Side-chain substitutions in an antibody Fv against an Lrp/AsnC ligand binding domain

Our target is an Lrp/AsnC ligand binding domain-containing protein from Candidatus Naiadarchaeales, possibly one domain of it: MISAYVLGKVEPNQEKKVVTGLKSIKGIKKAEITFGQYDFVAEVEAKDEIELKSILVDKVRLVSGIAATMTLIANNGRSA

We start from this antibody Fv: VH: EVKLVESGGGLVQPGGSLKLSCATSGFTFSDYDMYWVRQNSEKRLEWVAFISYSGSRKFYADIVKGRFTISRDNAKNTLYLQMSRLKSEDTAMYYCTRDNFGLSLKVYVEGSLVDWGQGTLVTVSA VL: DIQMTQTTSSLSASLGDRVTISCRASQDISGFLNWYQQKPDGTVKLLIFYASILHSGVPSRFSGSGSGTDYSLTISNLEQEDIATYFCQQNFYLQSTFGGGTKLEIL

Here is the predicted structure of the unmutated complex.
């Protein structure tokens, strides 16, 4: 399992629409509107890198109102 | 070593057609989004087309929409650009480029063109 | 459509100098900006992505900075191999655009 966090910018006044669209995607665990440098954050879980890329490229980027994203891939190492 | 080798350029008359190829090696081609970027004689770079890793998504610059078709053959590790109804403004060096994928510090930012081929020259002239 | 402007088309500098190349976007691109080096032989390499992140294998004398609409590439301790044309690119949208380039020459 791979976890990742998508930080994104949206077109003006599209924050709620984008977050609603993200929540409908299988593999998105959470999506929230944020204040500050980014407009939203979404938590993604995928079984492997191929599925992660499919979610990001084929689903997240299709959500109407998203401008740009940056994805931080969590280190899925052993817990302490 | 990542290699991207473009071919299929040449001299063509206005209204003509060409198909460009980009042979790839040194990476798992089917994992990567791919782009065509062109550079004109004034050295301006222009994004031309995008194709997702699976081929399911394609996008084109407005000035080539309806005339150019991007495609890929993941079994042959090859990217293509079919160009039709060519104009003098399409004269350029055409580069095949590979998207960047979180290579350091586990960060992924789409549309960063990490690897470029040497280019293939297309000249559209009467 | 986001226009990217590099107002300086050509720079001359001496070995060991520190040079700064500017790039301006026609709207806020929130750090979604990349820098490329094109050598005289036509070879293109990614230097910096997301305004300030150094691509793997790029010497630390290259650095990027900026936010909003204004960005810059800095080359410290200029070397002979740094003779090139430098391009900025916004990737705020999938339909990305490039600056016109800044040619760097060593005196």
């Amino acid at each position: 399992m791979i976890s990742a966090y998508v930080l994104g910018k949206v077109e003006p006044n599209q924050e709620k629409k984008v977050v609603t669209g993200l929540k409908s995607i299988k593999g998105i665990k959470k999506a929230e509107i944020t204040f500050g440098q980014y407009d939203f954050v979404a938590e993604v879980e995928a079984k492997d890198e191929i599925e992660l890329k499919s979610i990001l490229v084929d689903k997240v980027r299709l959500v109407s109102g998203i401008a740009a994203t940056m994805t931080l891939i969590a280190n899925n190492g052993r817990s302490a | 070593e990542v290699k991207l080798v473009e071919s299929g350029g040449g001299l063509v008359q206005p209204g003509g057609s060409l198909k460009l190829s980009c042979a790839t090696s040194g990476f798992t081609f089917s994992d990567y989004d791919m782009y065509w970027v062109r550079q004109n004689s004034e050295k301006r770079l222009e994004w031309v087309a995008f194709i997702s890793y699976s081929g399911s998504r394609k996008f084109y610059a407005d000035i080539v929409k309806g005339r150019f078709t991007i495609s890929r053959d993941n079994a042959k590790n090859t990217l293509y650009l079919q160009m039709s109804r060519l104009k003098s403004e399409d004269t350029a060096m055409y580069y095949c480029t590979r998207d960047n994928f979180g290579l350091s510090l586990k960060v992924y930012v789409e549309g960063s063109l990490v690897d470029w081929g040497q280019g293939t020259l297309v000249t559209v002239s009467a | 459509d986001i226009q990217m402007t590099q107002t300086t088309s050509s720079l001359s500098a001496s070995l060991g100098d520190r040079v700064t190349i500017s790039c301006r976007a026609s709207q806020d691109i929130s750090g979604f900006l990349n820098w490329y080096q094109q050598k005289p032989d036509g070879t293109v390499k990614l230097l910096i992505f997301y305004a300030s992140i150094l691509h793997s294998g790029v010497p630390s004398r290259f650095s990027g900075s900026g936010s909003g609409t204004d960005y810059s590439l800095t080359i410290s301790n200029l070397e002979q191999e740094d003779i090139a044309t430098y391009f900025c690119q916004q990737n705020f949208y999938l339909q990305s655009t490039f600056g016109g380039g800044t040619k760097l020459e060593i005196l």

The site combines a helical face, including K53, L56, V57, D58 and R61, with a strand running from A67 to I73 and nearby K9, E11 and Y38. Binder residues carry H: for heavy or L: for light, numbered sequentially along each chain; target residues have no prefix. All structures and binding effects here are computed, not measured, and may be mistaken.

We begin with E to W at position H:110 and F to Y at L:92. Benchmarked against the starting sequence, our working design, this variant ranks about equally for predicted binding. Tryptophan trades the salt bridge to R61 for contact with L56, R61 and T69, perhaps a fair exchange. Tyrosine keeps K9 and A67 and adds A68. Neither is kept.

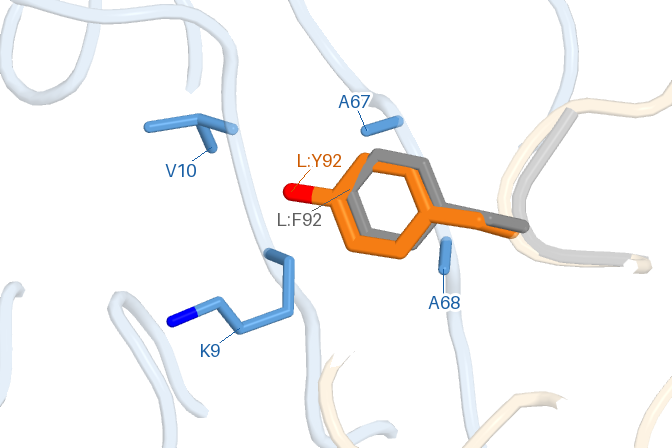
F to Y at L:92 near K9, A67 and A68, with the old side chain gray, the new orange and the target blue. Dashes in these pictures mark polar contacts in a single prediction; some don't hold up in repeat predictions, and the text doesn't count them.

Next come D to E at H:33, F to I at H:101 and F to L at L:32. If these go ahead, the working design is predicted to be much the better binder. The variant cannot be placed reliably. L:F32 had the broadest contact, across Y38, A68, T69 and M70, making it a suspect, though the substitutions are not separated.

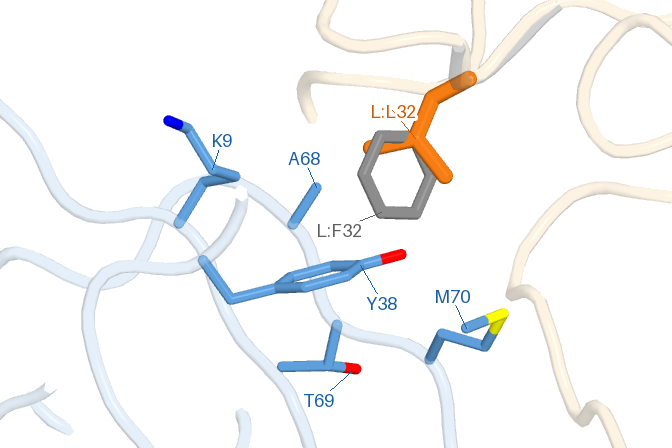
F to L at L:32, laid onto the earlier pose near Y38, A68, T69 and M70.

Now take Y to I at H:53, S to D at H:56 and Y to F at L:93. The model says they weaken the interface. Each removes a hydroxyl and its hydrogen bond, to D58 for the heavy-chain pair and to E11 for L:93. Isoleucine also loses V57, and aspartate may be unwelcome near acidic D58. A new bond from H:S52 to D58 apparently cannot compensate.

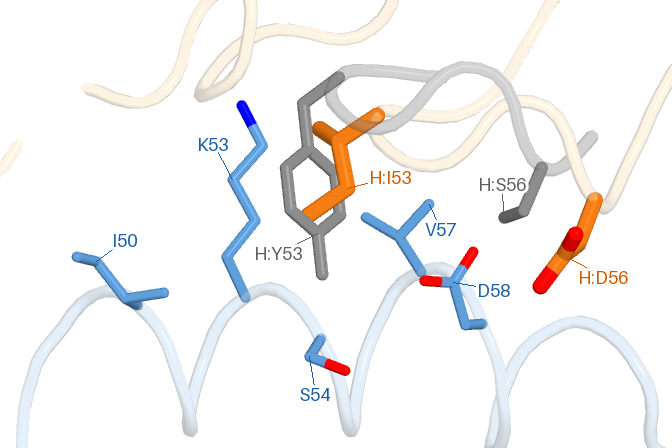
Y to I at H:53 and S to D at H:56, near K53, S54, V57 and D58.

With Y to F at H:53, Y to K at H:108 and Y to I at L:93, predicted binding weakens sharply. No dependable pose emerges. The original tyrosines bonded to D58, lay against L56 and T71, and bonded to E11, respectively, and we cannot say which matters most.

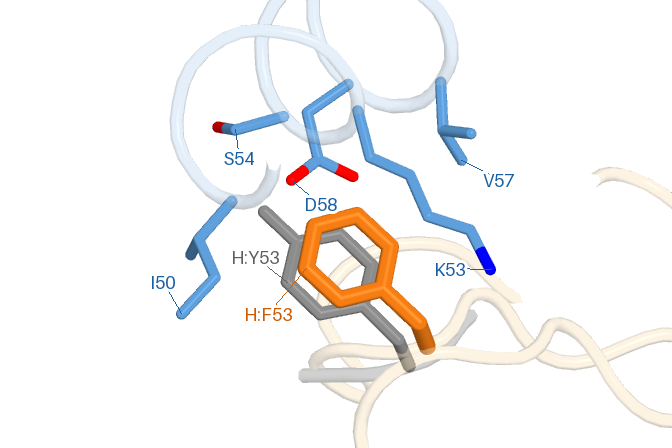
Y to F at H:53, near K53, V57 and D58.

Our next design has S to G at H:104. Compared with the working design, it ranks higher for predicted binding. Neither residue holds a lasting contact, but H:F101 now meets L56. Glycine permits more backbone conformations, so it may help CDR-H3 settle. This becomes the working design.

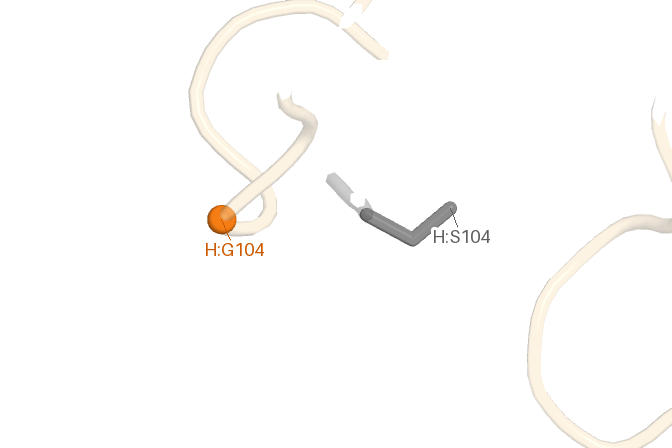
S to G at H:104, with the earlier binder laid onto the variant's pose and no target residue close enough to draw.

Consider E to N at H:110. If we make it, the working design is expected to bind far better than the variant. The salt bridge to R61 disappears, and asparagine only grazes R61 and T69. Since uncharged tryptophan was tolerated, lost reach and bulk may matter more than lost charge.

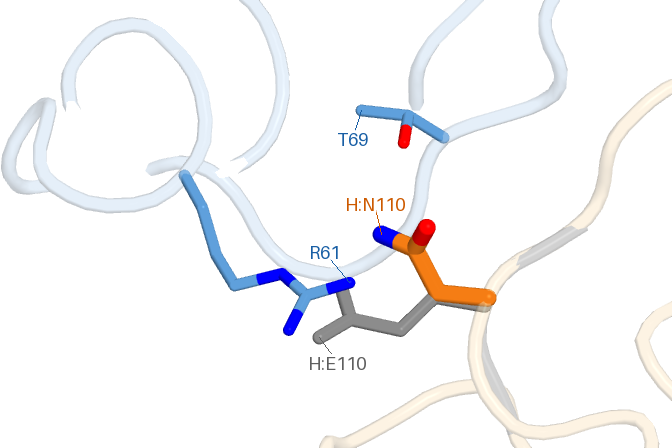
E to N at H:110, near R61 and T69.

Then comes F to I at L:32. The model says this greatly weakens the interface, and it finds no trustworthy pose. Here the position is isolated: a branched aliphatic side chain presumably cannot replace a flat ring spread across A68, T69 and M70.

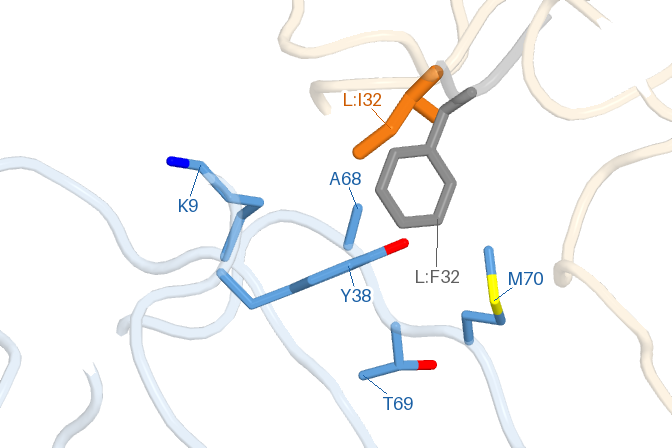
F to I at L:32, near Y38, A68, T69 and M70.

With Y to L at H:108, predicted binding weakens. Leucine preserves the backbone hydrogen bond and packing with T71, and even adds I73. The contacts do not explain the loss, although the larger aromatic side chain may fit better.

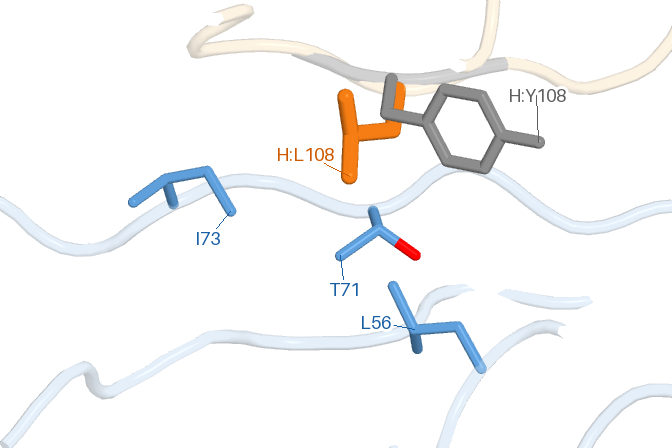
Y to L at H:108, near L56, T71 and I73.

Now we pair D to W at H:31 with R to Q at H:57. Against the working design, the variant ranks higher for predicted binding. Tryptophan keeps the backbone bond to K53 and adds contact with E49 and I50. Glutamine removes a positive charge beside R61, stays against L62 and bonds to the V57 backbone. Added burial and reduced repulsion could each help, and both substitutions go forward.

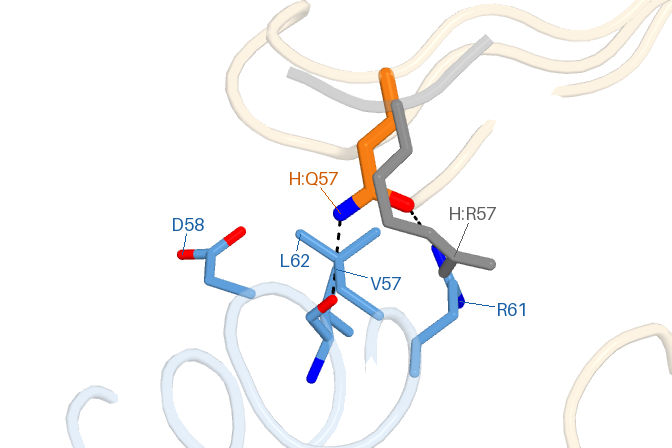
R to Q at H:57, near V57, R61 and L62.

The next design combines Y to I at H:32, L to M at H:105 and F to Y at L:92. If these go ahead, the working design is predicted to be outperformed. Methionine rests against I73, which leucine only brushed. H:32 gives up a faint touch on K53, and L:92 keeps the same partners. Elsewhere, H:Y108 bonds to K53 and L:S30 to Q37, while backbone bonds to K53 and E49 are lost. We cannot divide the credit, and all three enter the working design.

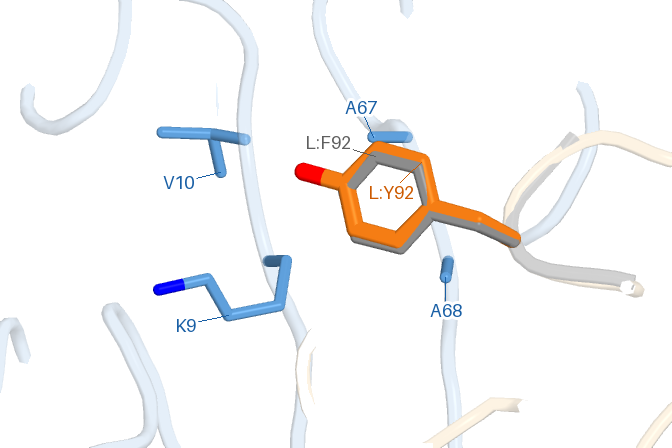
F to Y at L:92, near K9, A67 and A68.

Take E to Q at H:110. The model says the interface stays about as strong. A hydrogen bond to R61 replaces the salt bridge. Glutamine has glutamate's length, supporting the idea that reach counts more than charge. We keep glutamate.

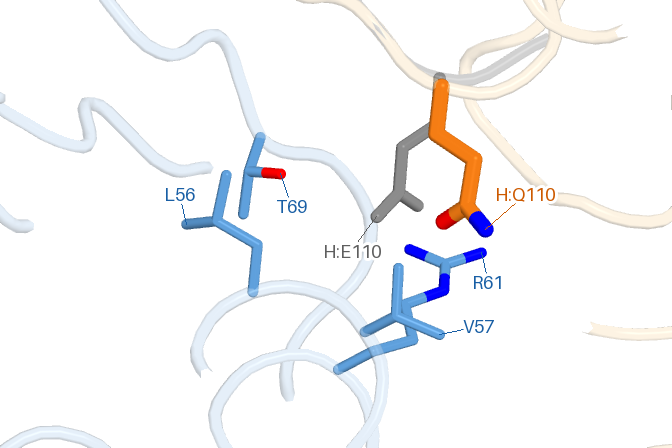
E to Q at H:110, near R61 and T69.

With S to A at L:30, predicted binding holds steady. Alanine still meets K9, and the backbone hydrogen bond to Q37 goes, suggesting that it contributes little. Serine stays.

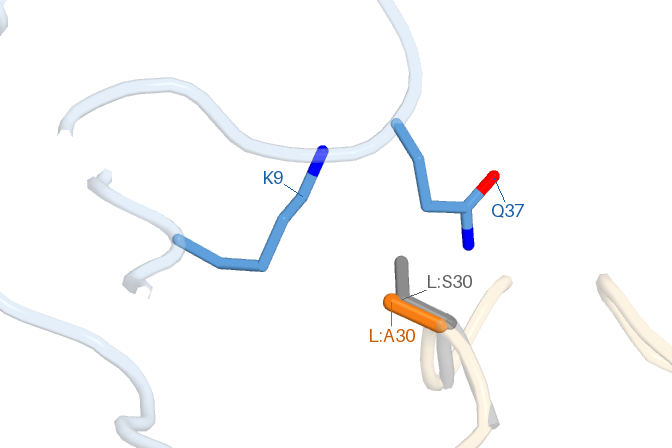
S to A at L:30, near K9 and Q37.

Next are D to Y at H:33 and Y to S at H:108. Benchmarked against the working design, this variant ranks far lower for predicted binding, and its pose is unresolved. Aspartate had bridged K53 and R61, while tyrosine bonded to K53 and covered L56 and T71. Shrinking H:108 fits the leucine result, but a bulky ring at H:33 could also contribute.

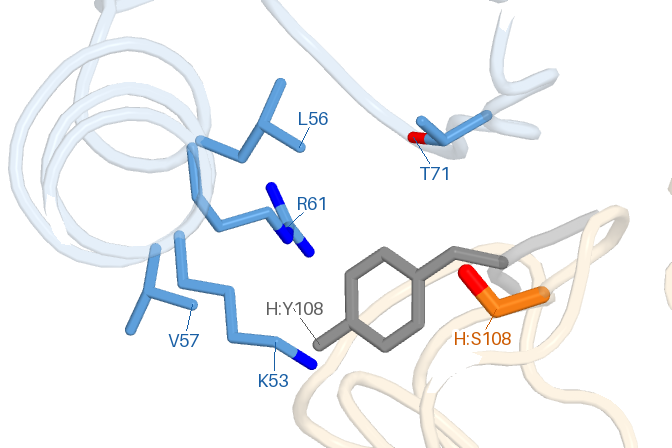
Y to S at H:108, near K53, L56 and T71.

Now try D to E at H:33 with L to K at H:103. If these go ahead, the working design is expected to be roughly matched. Glutamate keeps the K53 salt bridge and exchanges R61 for contact with V57. Lysine, despite its complementary charge, only skims E49, where leucine rested. Neither is adopted.

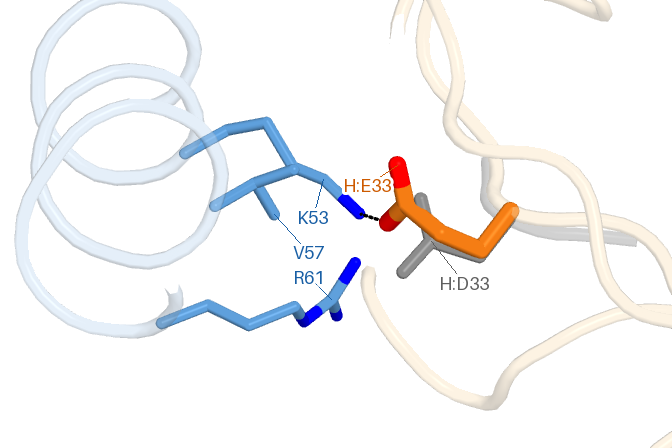
D to E at H:33, near K53, V57 and R61.

We turn to S to R at H:56 and F to M at L:32. The model says the pair weakens the interface. Serine was just within reach of D58, and arginine finds no stable partner. Methionine keeps A68 and T69 but loses M70, again consistent with a preference for the ring, though not an isolated test.

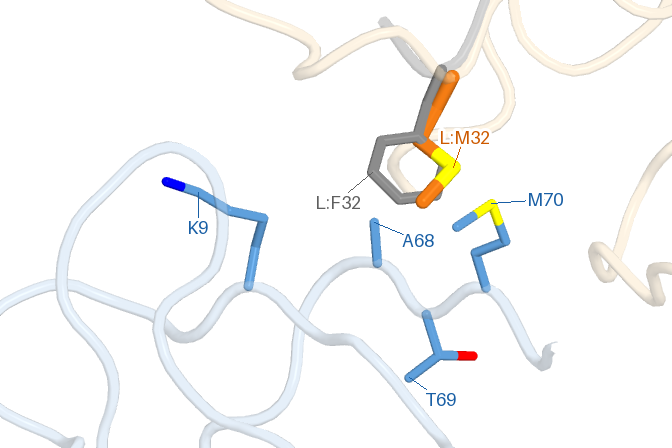
F to M at L:32, near A68, T69 and M70.

With M to F at H:105 and E to N at H:110, predicted binding weakens. Phenylalanine makes only glancing contact with I73. Asparagine does hydrogen-bond to R61 here, but H:Q57 loses its own bond to R61, and H:D99 its salt bridge to K53. The shorter side chain may disturb its neighbors, although either substitution could be responsible.

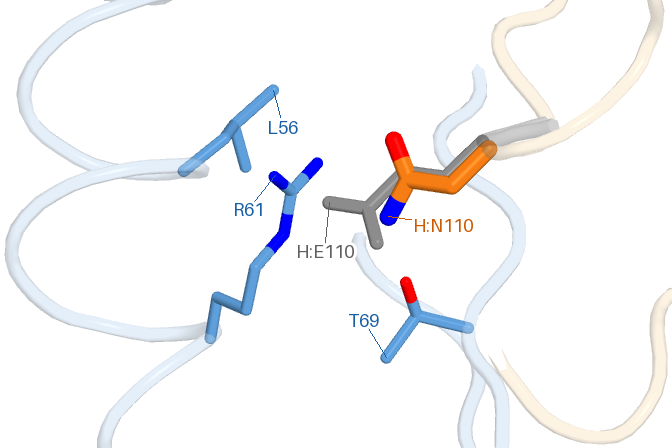
E to N at H:110, near L56, R61 and T69.

Another design has D to S at H:33, F to Y at H:50 and L to I at H:103. Beside the working design, it ranks about equally for predicted binding. Serine gives up the salt bridges to K53 and R61, tyrosine adds a hydrogen bond to R61, and isoleucine maintains contact with E49. Either the changes offset one another or those bridges are dispensable. None is kept.

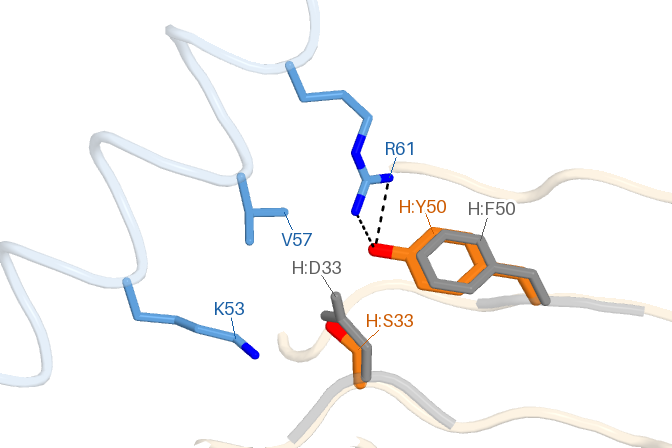
D to S at H:33 and F to Y at H:50, near K53, V57 and R61.

Consider L to N at H:103. If it goes ahead, the working design is predicted to be about matched. Asparagine lies against E49 as leucine did, so this position seems indifferent to polarity. Leucine stays.

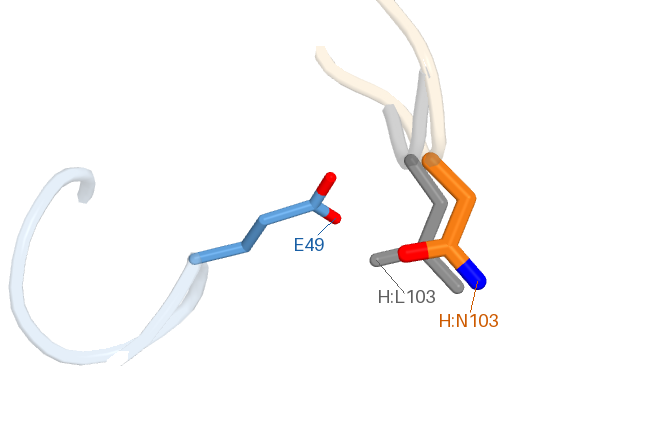
L to N at H:103, near E49.

The best design overall therefore carries H:W31, H:I32, H:Q57, H:G104, H:M105 and L:Y92. It is predicted to bind far better than the start, with a confidently modelled interface.

Its sequence is: VH: EVKLVESGGGLVQPGGSLKLSCATSGFTFSWIDMYWVRQNSEKRLEWVAFISYSGSQKFYADIVKGRFTISRDNAKNTLYLQMSRLKSEDTAMYYCTRDNFGLGMKVYVEGSLVDWGQGTLVTVSA VL: DIQMTQTTSSLSASLGDRVTISCRASQDISGFLNWYQQKPDGTVKLLIFYASILHSGVPSRFSGSGSGTDYSLTISNLEQEDIATYFCQQNYYLQSTFGGGTKLEIL

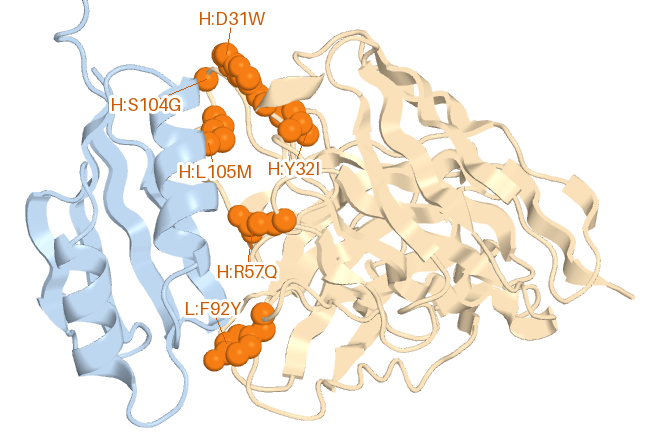
The whole final complex, with the target pale blue, the binder pale orange and side chains that differ from the start as orange spheres.

So what does this target want? Along its strand, the predictions favor backbone pairing from H:K106 and H:Y108 to I73 and T71, with H:V107 and H:V109 against M70. They favor phenylalanine at L:32 and tyrosine at H:108; every design replacing either fared worse. Glycine suits H:104, probably through loop shape.

On the helical face, they favor a long side chain at H:110, either glutamate or glutamine, to reach R61. With support only from combined substitutions, they also favor tryptophan at H:31 against I50, neutral glutamine at H:57, methionine at H:105 against I73, and tyrosines at H:53 and L:93 bonding to D58 and E11.

H:103 and L:30 look tolerant, and H:33 accepts glutamate or serine in the combinations tried. The predictions argue against losing the key rings, shortening H:110 to asparagine and, more tentatively, putting charge at H:56 or a positive side chain beside R61.